# Substitutions in a nanobody directed at a DUF4440 domain-containing protein

The target was a DUF4440 domain-containing protein.

Target sequence: MTALSKADVIRNLFAAYLAEDRDAVEGIFAEDFRFTSPFDDRLDKATYFERCWRGSDWIAQHKLERIVIDGDTAIVTYRCVATDGKSFRNTEIMAFDGERIAAIEVYFGAAYRDGEFVPLPAG

Starting nanobody, numbered sequentially along the chain: QLQLVESGGGLVQAGGSLRLSCTASGSAGLMGWFRQGPGKEREFVASIFWNGGGTYYVDSVKGRFTISRDNAKNTLYLQMNSLKSEDTAVYYCAALTSIKGVLHEHWGKGTRVTVSS

Here is the predicted structure of the unmutated complex.
């Protein structure tokens, strides 16, 4: 049995997000998984699923643009396309523990619509 | 889907006070208030992080408005004191969340505040 590459695990994660397959996502995350974003400071696995796992009928697809693997760390840049025509670019830094993801830290990019910047609501 | 419902708007005399409320159907990492006055663009008023820290205000309301939240009730408040006619606007509750790593913006329908001279 051949171990999955980190890139394959990442592709499986985003496919499971889009399919809303919670069991698959939970299986990819390590038991001590931590999630960080501009709004979330090292949430544990249970809190991640309570707060960050909601149905999202406005995400149409993820387009993975770059996956860089450096040892147990991965950096992923992707575009998320919403059903209303907005697109967002994100970068995520992932720490691996074997074939499982032990941490994700998200950096949000700006939104675009029809090639134009959509400002964030922060003034 | 996170839903936001504002209340507490109304007509008030200049110098008076109002307290706006926004009830959310779930928790959000960053919540805030925006307003749109007659003939103007929507502008930022105040924001607050889920842990009660990191409050921010536009200069024109500093010292007069106070943002707060009650996480047990998923409710955001804006205490507006020393109101001025230029505070007349529709006030919108807003929230930012991270759903499966992706930024989601959520907006209420707004509540009208009219400050009479």

All structures and binding effects were computed, and experiments might show otherwise.

(1) The first variant carried L103V, which shortened a binder leucine that lay against target Phe39, Phe108 and Leu120. The predicted effect was negative, and the starting design remained the parent. The variant could not be placed reliably on the target, but a shorter, β-branched side chain may have fitted this hydrophobic patch poorly.

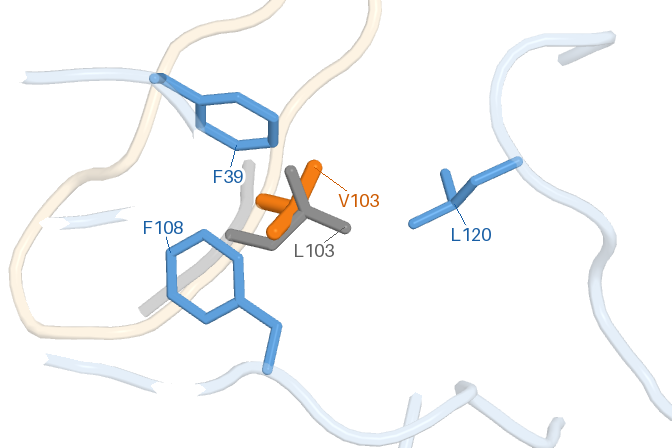
L103V beside target Phe39, Phe108 and Leu120, with the old side chain in gray, the new one in orange and target residues in blue. These views use one predicted model apiece and draw its polar contacts as dashes; the text counts only contacts that most of the models share.

(2) G29Y introduced an aromatic ring at a glycine that only grazed target Phe39. This variant was expected to be a weaker binder and was set aside. Its binding geometry was uncertain; the ring may have lacked room, or the loop may have needed the flexibility of glycine.

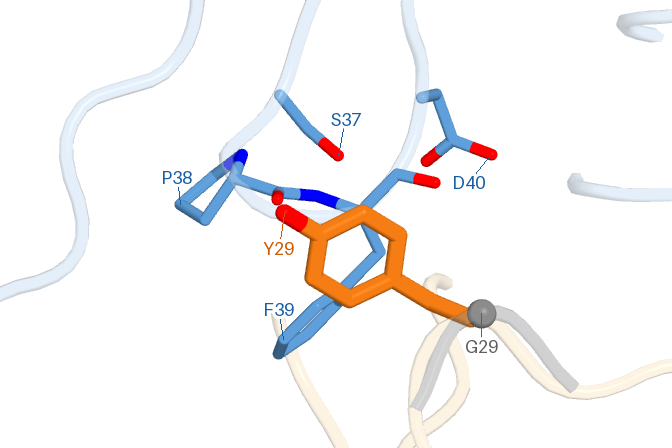
G29Y, laid onto the parent's pose, near target Ser37, Pro38, Phe39 and Asp40.

(3) E105W replaced a glutamate that rested on target Pro121. The substitution was predicted to destabilize the complex and was not kept. Tryptophan often stacks well on proline, but no dependable arrangement emerged here, so the contacts offered no explanation.

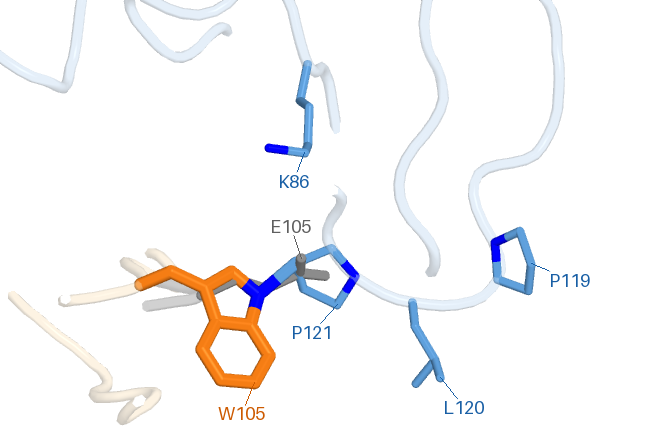
E105W with target Lys86, Pro119, Leu120 and Pro121.

(4) N51D+L103P altered an asparagine with no lasting target contact and the leucine that touched target Phe39, Phe108 and Leu120. The predicted effect was strongly positive, and the variant became the parent. Binder Asp51 formed a salt bridge with target Arg51, while Pro103 sat among target Phe39, Phe88 and Phe108. Elsewhere, binder Ile99 gained contact with target Trp58, although binder Lys100 lost its salt bridge to target Glu20. The new charge pair and a stiffer loop against the aromatic patch were both plausible contributors, but neither substitution was tested alone.

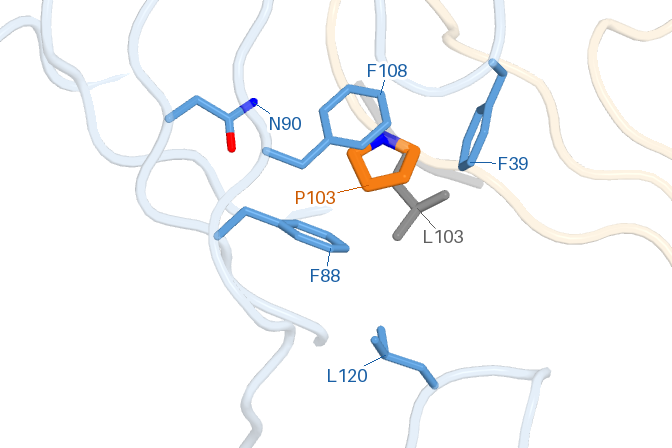
L103P among target Phe39, Phe88, Asn90, Phe108 and Leu120.

(5) G26R+A28Y enlarged two small residues, Gly26 at the fringe of target Glu50 and Arg54, and Ala28 at the fringe of target Arg51. The pair was expected to hurt considerably and was dropped. Binder Arg26 lay close to the like charge of target Arg54, Tyr28 gained no real packing, and binder Asp51 lost its salt bridge. Repulsion from this arginine-rich surface probably contributed, though the two effects could not be separated.

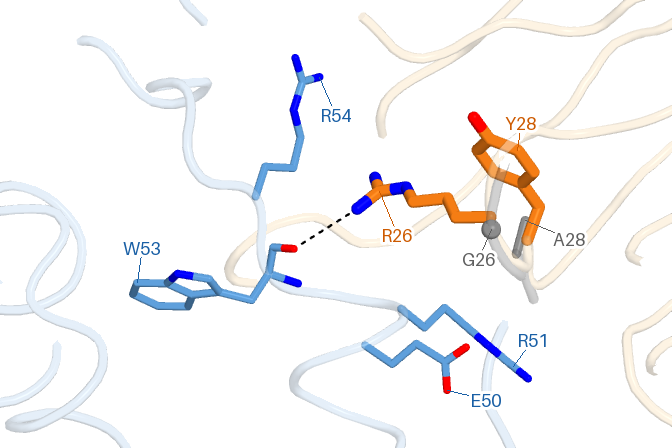
G26R+A28Y near target Glu50, Arg51, Trp53 and Arg54.

(6) T97W replaced a threonine in marginal contact with target Phe39 and Arg51. The predicted effect was negative, and threonine was retained. The indole did lie against target Arg51 and Arg54, normally suitable partners for an aromatic ring, so the new contacts did not account for the result.

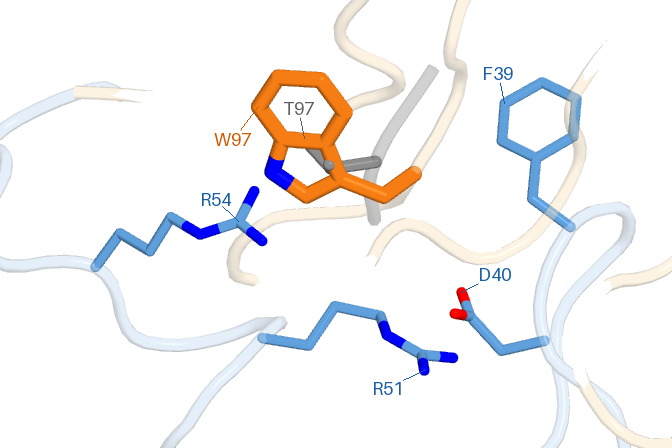
T97W with target Phe39, Asp40, Arg51 and Arg54.

(7) In L96Y+K100H, the original leucine touched target Phe39 and Pro121. The lysine lay along target Tyr17 and Trp53 and hydrogen-bonded to the target backbone at Tyr17, Cys52 and Ser56. The variant was expected to be a weaker binder, leaving the parent unchanged. Tyr96 kept only the Phe39 contact, and His100 touched target Tyr17, Trp53 and Ile59 without those hydrogen bonds. Histidine may have lacked the reach to combine packing with polar bonding, although this variant alone could not assign the loss.

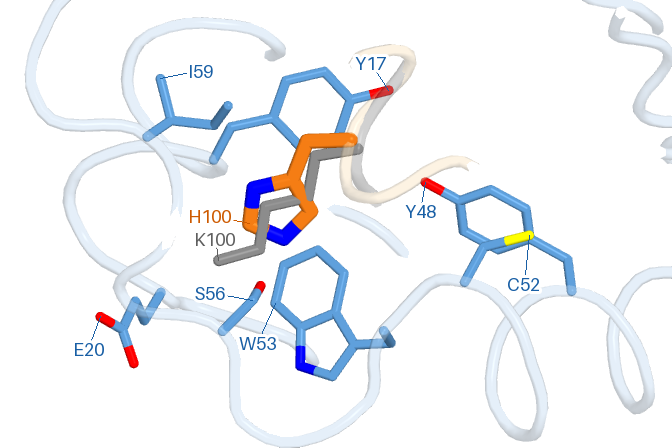
K100H with target Tyr17, Glu20, Cys52, Trp53, Ser56 and Ile59.

(8) I99L+V102Y changed an isoleucine against target Cys52 and Trp58 and a valine against target Trp58, Ile59, Cys80 and Phe88. Together they were predicted to destabilize the complex severely, and the variant was discarded. Leu99 kept the same partners, whereas Tyr102 met target Trp58, Phe88 and Ala111, leaving Ile59 and Cys80. Salt bridges from binder Asp51 to target Arg51 and from binder Glu105 to target Lys86 also disappeared, suggesting a disturbance that spread beyond the substituted sites.

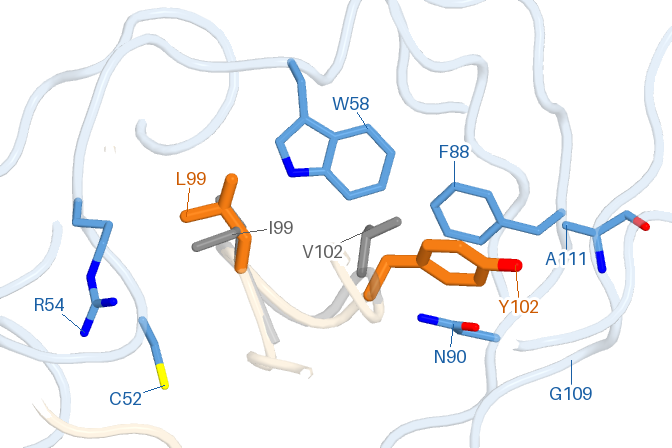
I99L+V102Y with target Cys52, Arg54, Trp58, Phe88 and Ala111.

(9) S98H put an imidazole ring in place of a serine that abutted target Phe35. The predicted effect was strongly negative, so serine stayed. No trustworthy model of the complex was obtained, possibly because the site was too confined for a ring.

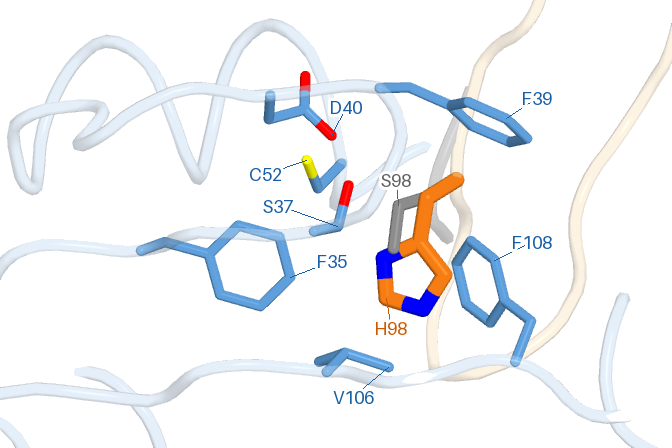
S98H near target Phe35, Ser37, Asp40, Cys52 and Phe108.

(10) G52N changed a binder glycine that made no persistent contact with the target. It was expected to help and was carried forward. Asn52 likewise found no steady partner, and binder Lys100 lost its hydrogen bond to the backbone of target Tyr17. The contacts therefore left the gain unexplained, although an influence on the loop bearing binder Asp51 was conceivable.

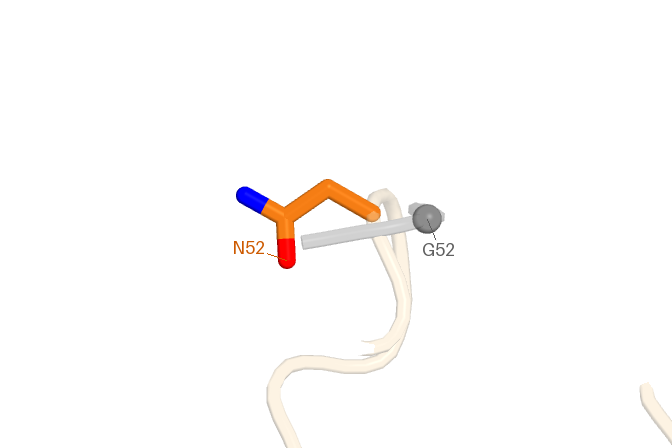
G52N, with no target residue close enough to be drawn.

(11) E105Y replaced a glutamate that, in this parent, paired with target Lys86, touched Pro121 and Ala122, and hydrogen-bonded to the Ala122 backbone. The predicted effect was neutral, and the parent was kept. Of these partners, Tyr105 retained only Pro121. Binder Lys100 gained hydrogen bonds to the target's Arg54 backbone and Ser56 side chain, while other contacts lapsed. Either these changes balanced or the glutamate's polar contacts contributed little.

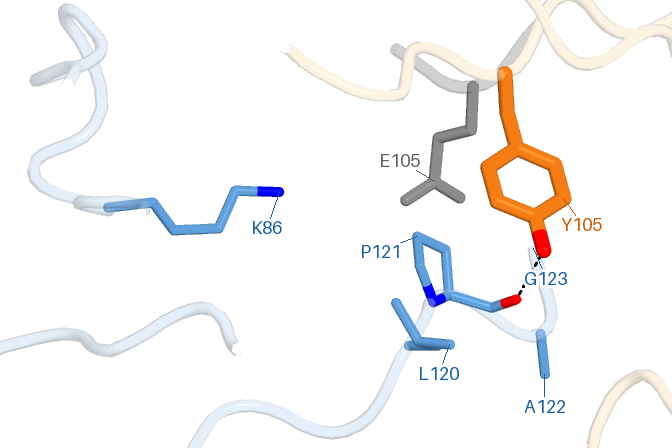
E105Y beside target Lys86, Leu120, Pro121, Ala122 and Gly123.

(12) G26H added a side chain to the glycine that skirted target Glu50 and Arg54. It was expected neither to help nor to hurt and was not adopted. His26 leaned on target Glu50, but binder Ser27 lost its backbone hydrogen bond to target Arg54, and binder Lys100 its bond to the target Ser56 backbone. The added packing may simply have offset these losses.

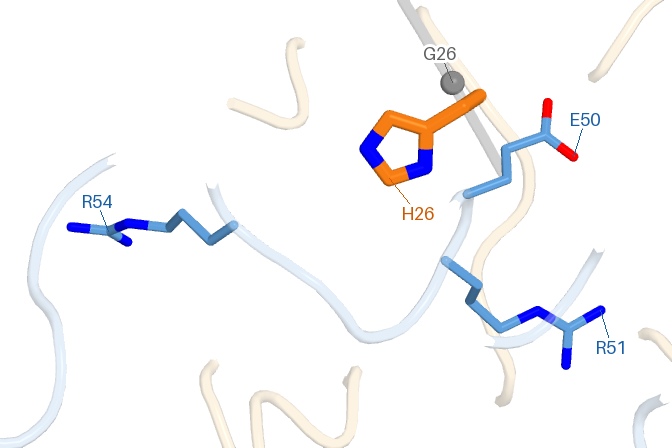
G26H near target Glu50, Arg51 and Arg54.

(13) V102Y, now made alone, replaced the valine that contacted target Trp58, Ile59, Cys80 and Phe88. It was predicted to stabilize the complex and entered the parent. Tyr102 preserved all of these contacts and reached target Ala82, and binder Lys100 regained its salt bridge with target Glu20. The ring apparently filled the hydrophobic site more fully. The contrast with variant 8 pointed to I99L or its combination with tyrosine, although the parents also differed by G52N.

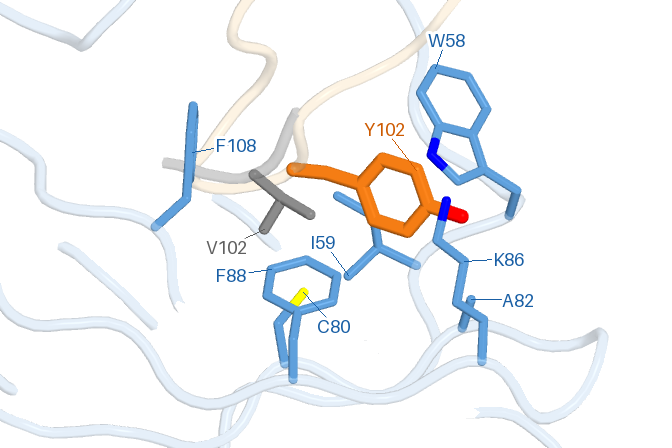
V102Y among target Trp58, Ile59, Cys80, Ala82 and Phe88.

(14) L96Y, also made alone, replaced a leucine now lying against target Phe39 and Leu120. Predicted binding was essentially unchanged, and leucine remained. Tyr96 touched target Phe39 and Pro121, while binder Phe34 lost its contact with Pro121, apparently an even exchange. This tolerance made K100H the likelier cause of the loss in variant 7, albeit in a different parent.

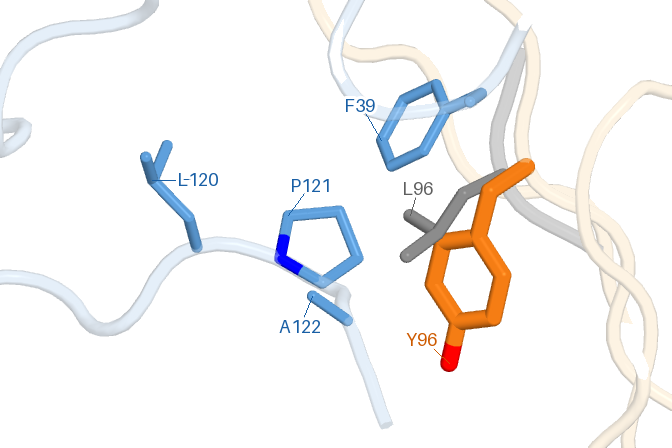
L96Y with target Phe39, Leu120, Pro121 and Ala122.

(15) I99R placed a charge where isoleucine rested against target Arg54 and Trp58. The variant was expected to be a much weaker binder and was rejected. Arg99 touched target Arg54 and Gly55 and hydrogen-bonded to the Arg54 backbone, but no longer met Trp58. Binder Leu2 and Ser27 lost their contacts with target Arg54, and binder Lys100 left target Tyr17. New hydrogen bonds from binder Ser27 and Ser98 seemingly could not repay the lost packing and the cost of a positive charge beside an arginine.

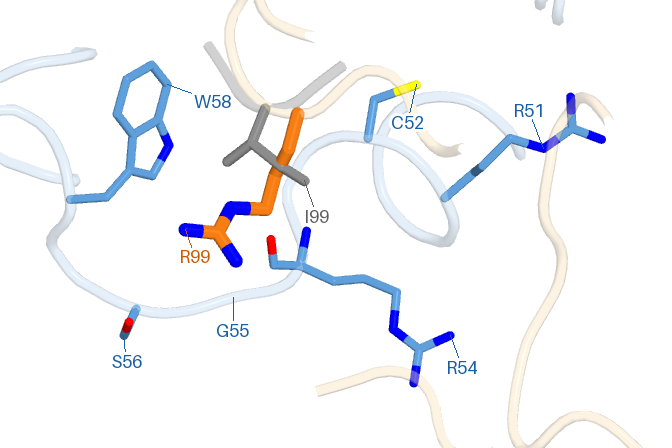
I99R near target Arg51, Arg54, Gly55 and Trp58.

(16) S98R introduced a long, charged side chain at the serine adjoining target Phe35. It was expected to hurt greatly and was not retained. Arg98 formed a salt bridge with target Asp40 and touched Cys52, but the nanobody shifted, separating binder Leu2 from target Arg54 and binder Ser27 from target Arg51. Together with S98H, this suggested that the original binding geometry left little room at position 98.

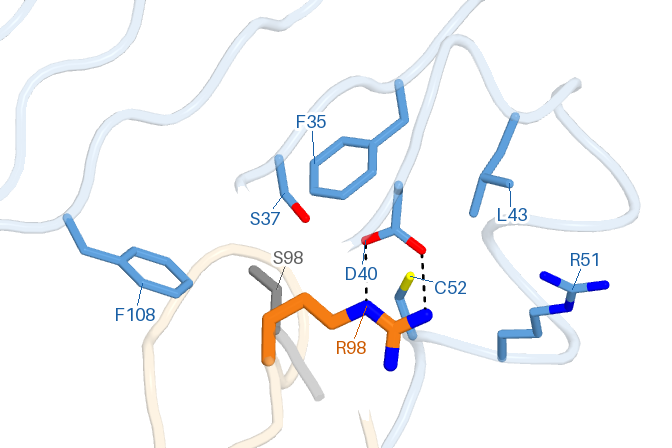
S98R with target Phe35, Ser37, Asp40, Arg51 and Cys52.

The best design of the series was variant 13, which carried N51D+G52N+V102Y+L103P and was expected to be a much stronger binder than the starting nanobody.

Final sequence: QLQLVESGGGLVQAGGSLRLSCTASGSAGLMGWFRQGPGKEREFVASIFWDNGGTYYVDSVKGRFTISRDNAKNTLYLQMNSLKSEDTAVYYCAALTSIKGYPHEHWGKGTRVTVSS

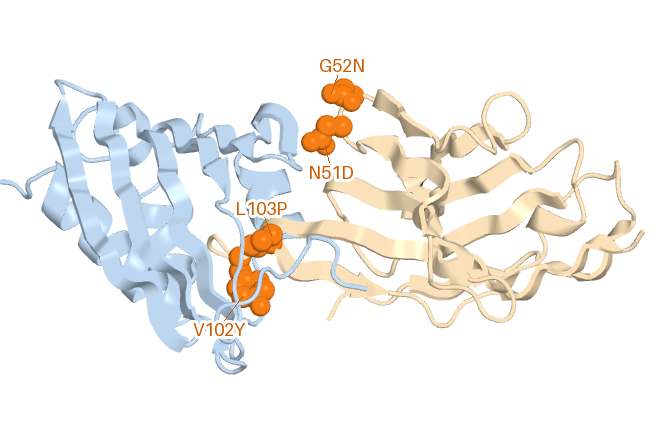
The whole final complex, with the target in pale blue, the binder in pale orange and side chains that differ from the start as orange spheres.

Overall, the predictions favored a binder whose residues 96 to 105 covered the target's aromatic surface with closely fitting side chains. They preferred tyrosine at 102, against target Trp58, Ile59, Cys80, Ala82 and Phe88, with isoleucine kept at 99 against target Arg54 and Trp58. Proline at 103, on target Phe39, Phe88, Phe108 and Leu120, was favored jointly with aspartate at 51, opposite target Arg51. Position 98 suited a small serine, and position 100 a lysine able to lie along target Tyr17 and Trp53 while reaching Glu20. Asparagine at 52 was favored without any steady contact, and tyrosine at 96 or 105 and histidine at 26 were merely tolerated. The predictions disfavored large side chains at 29, 97 and 98, tryptophan at 105, valine at 103, and variants that brought a positive charge beside target Arg54 from position 26 or 99.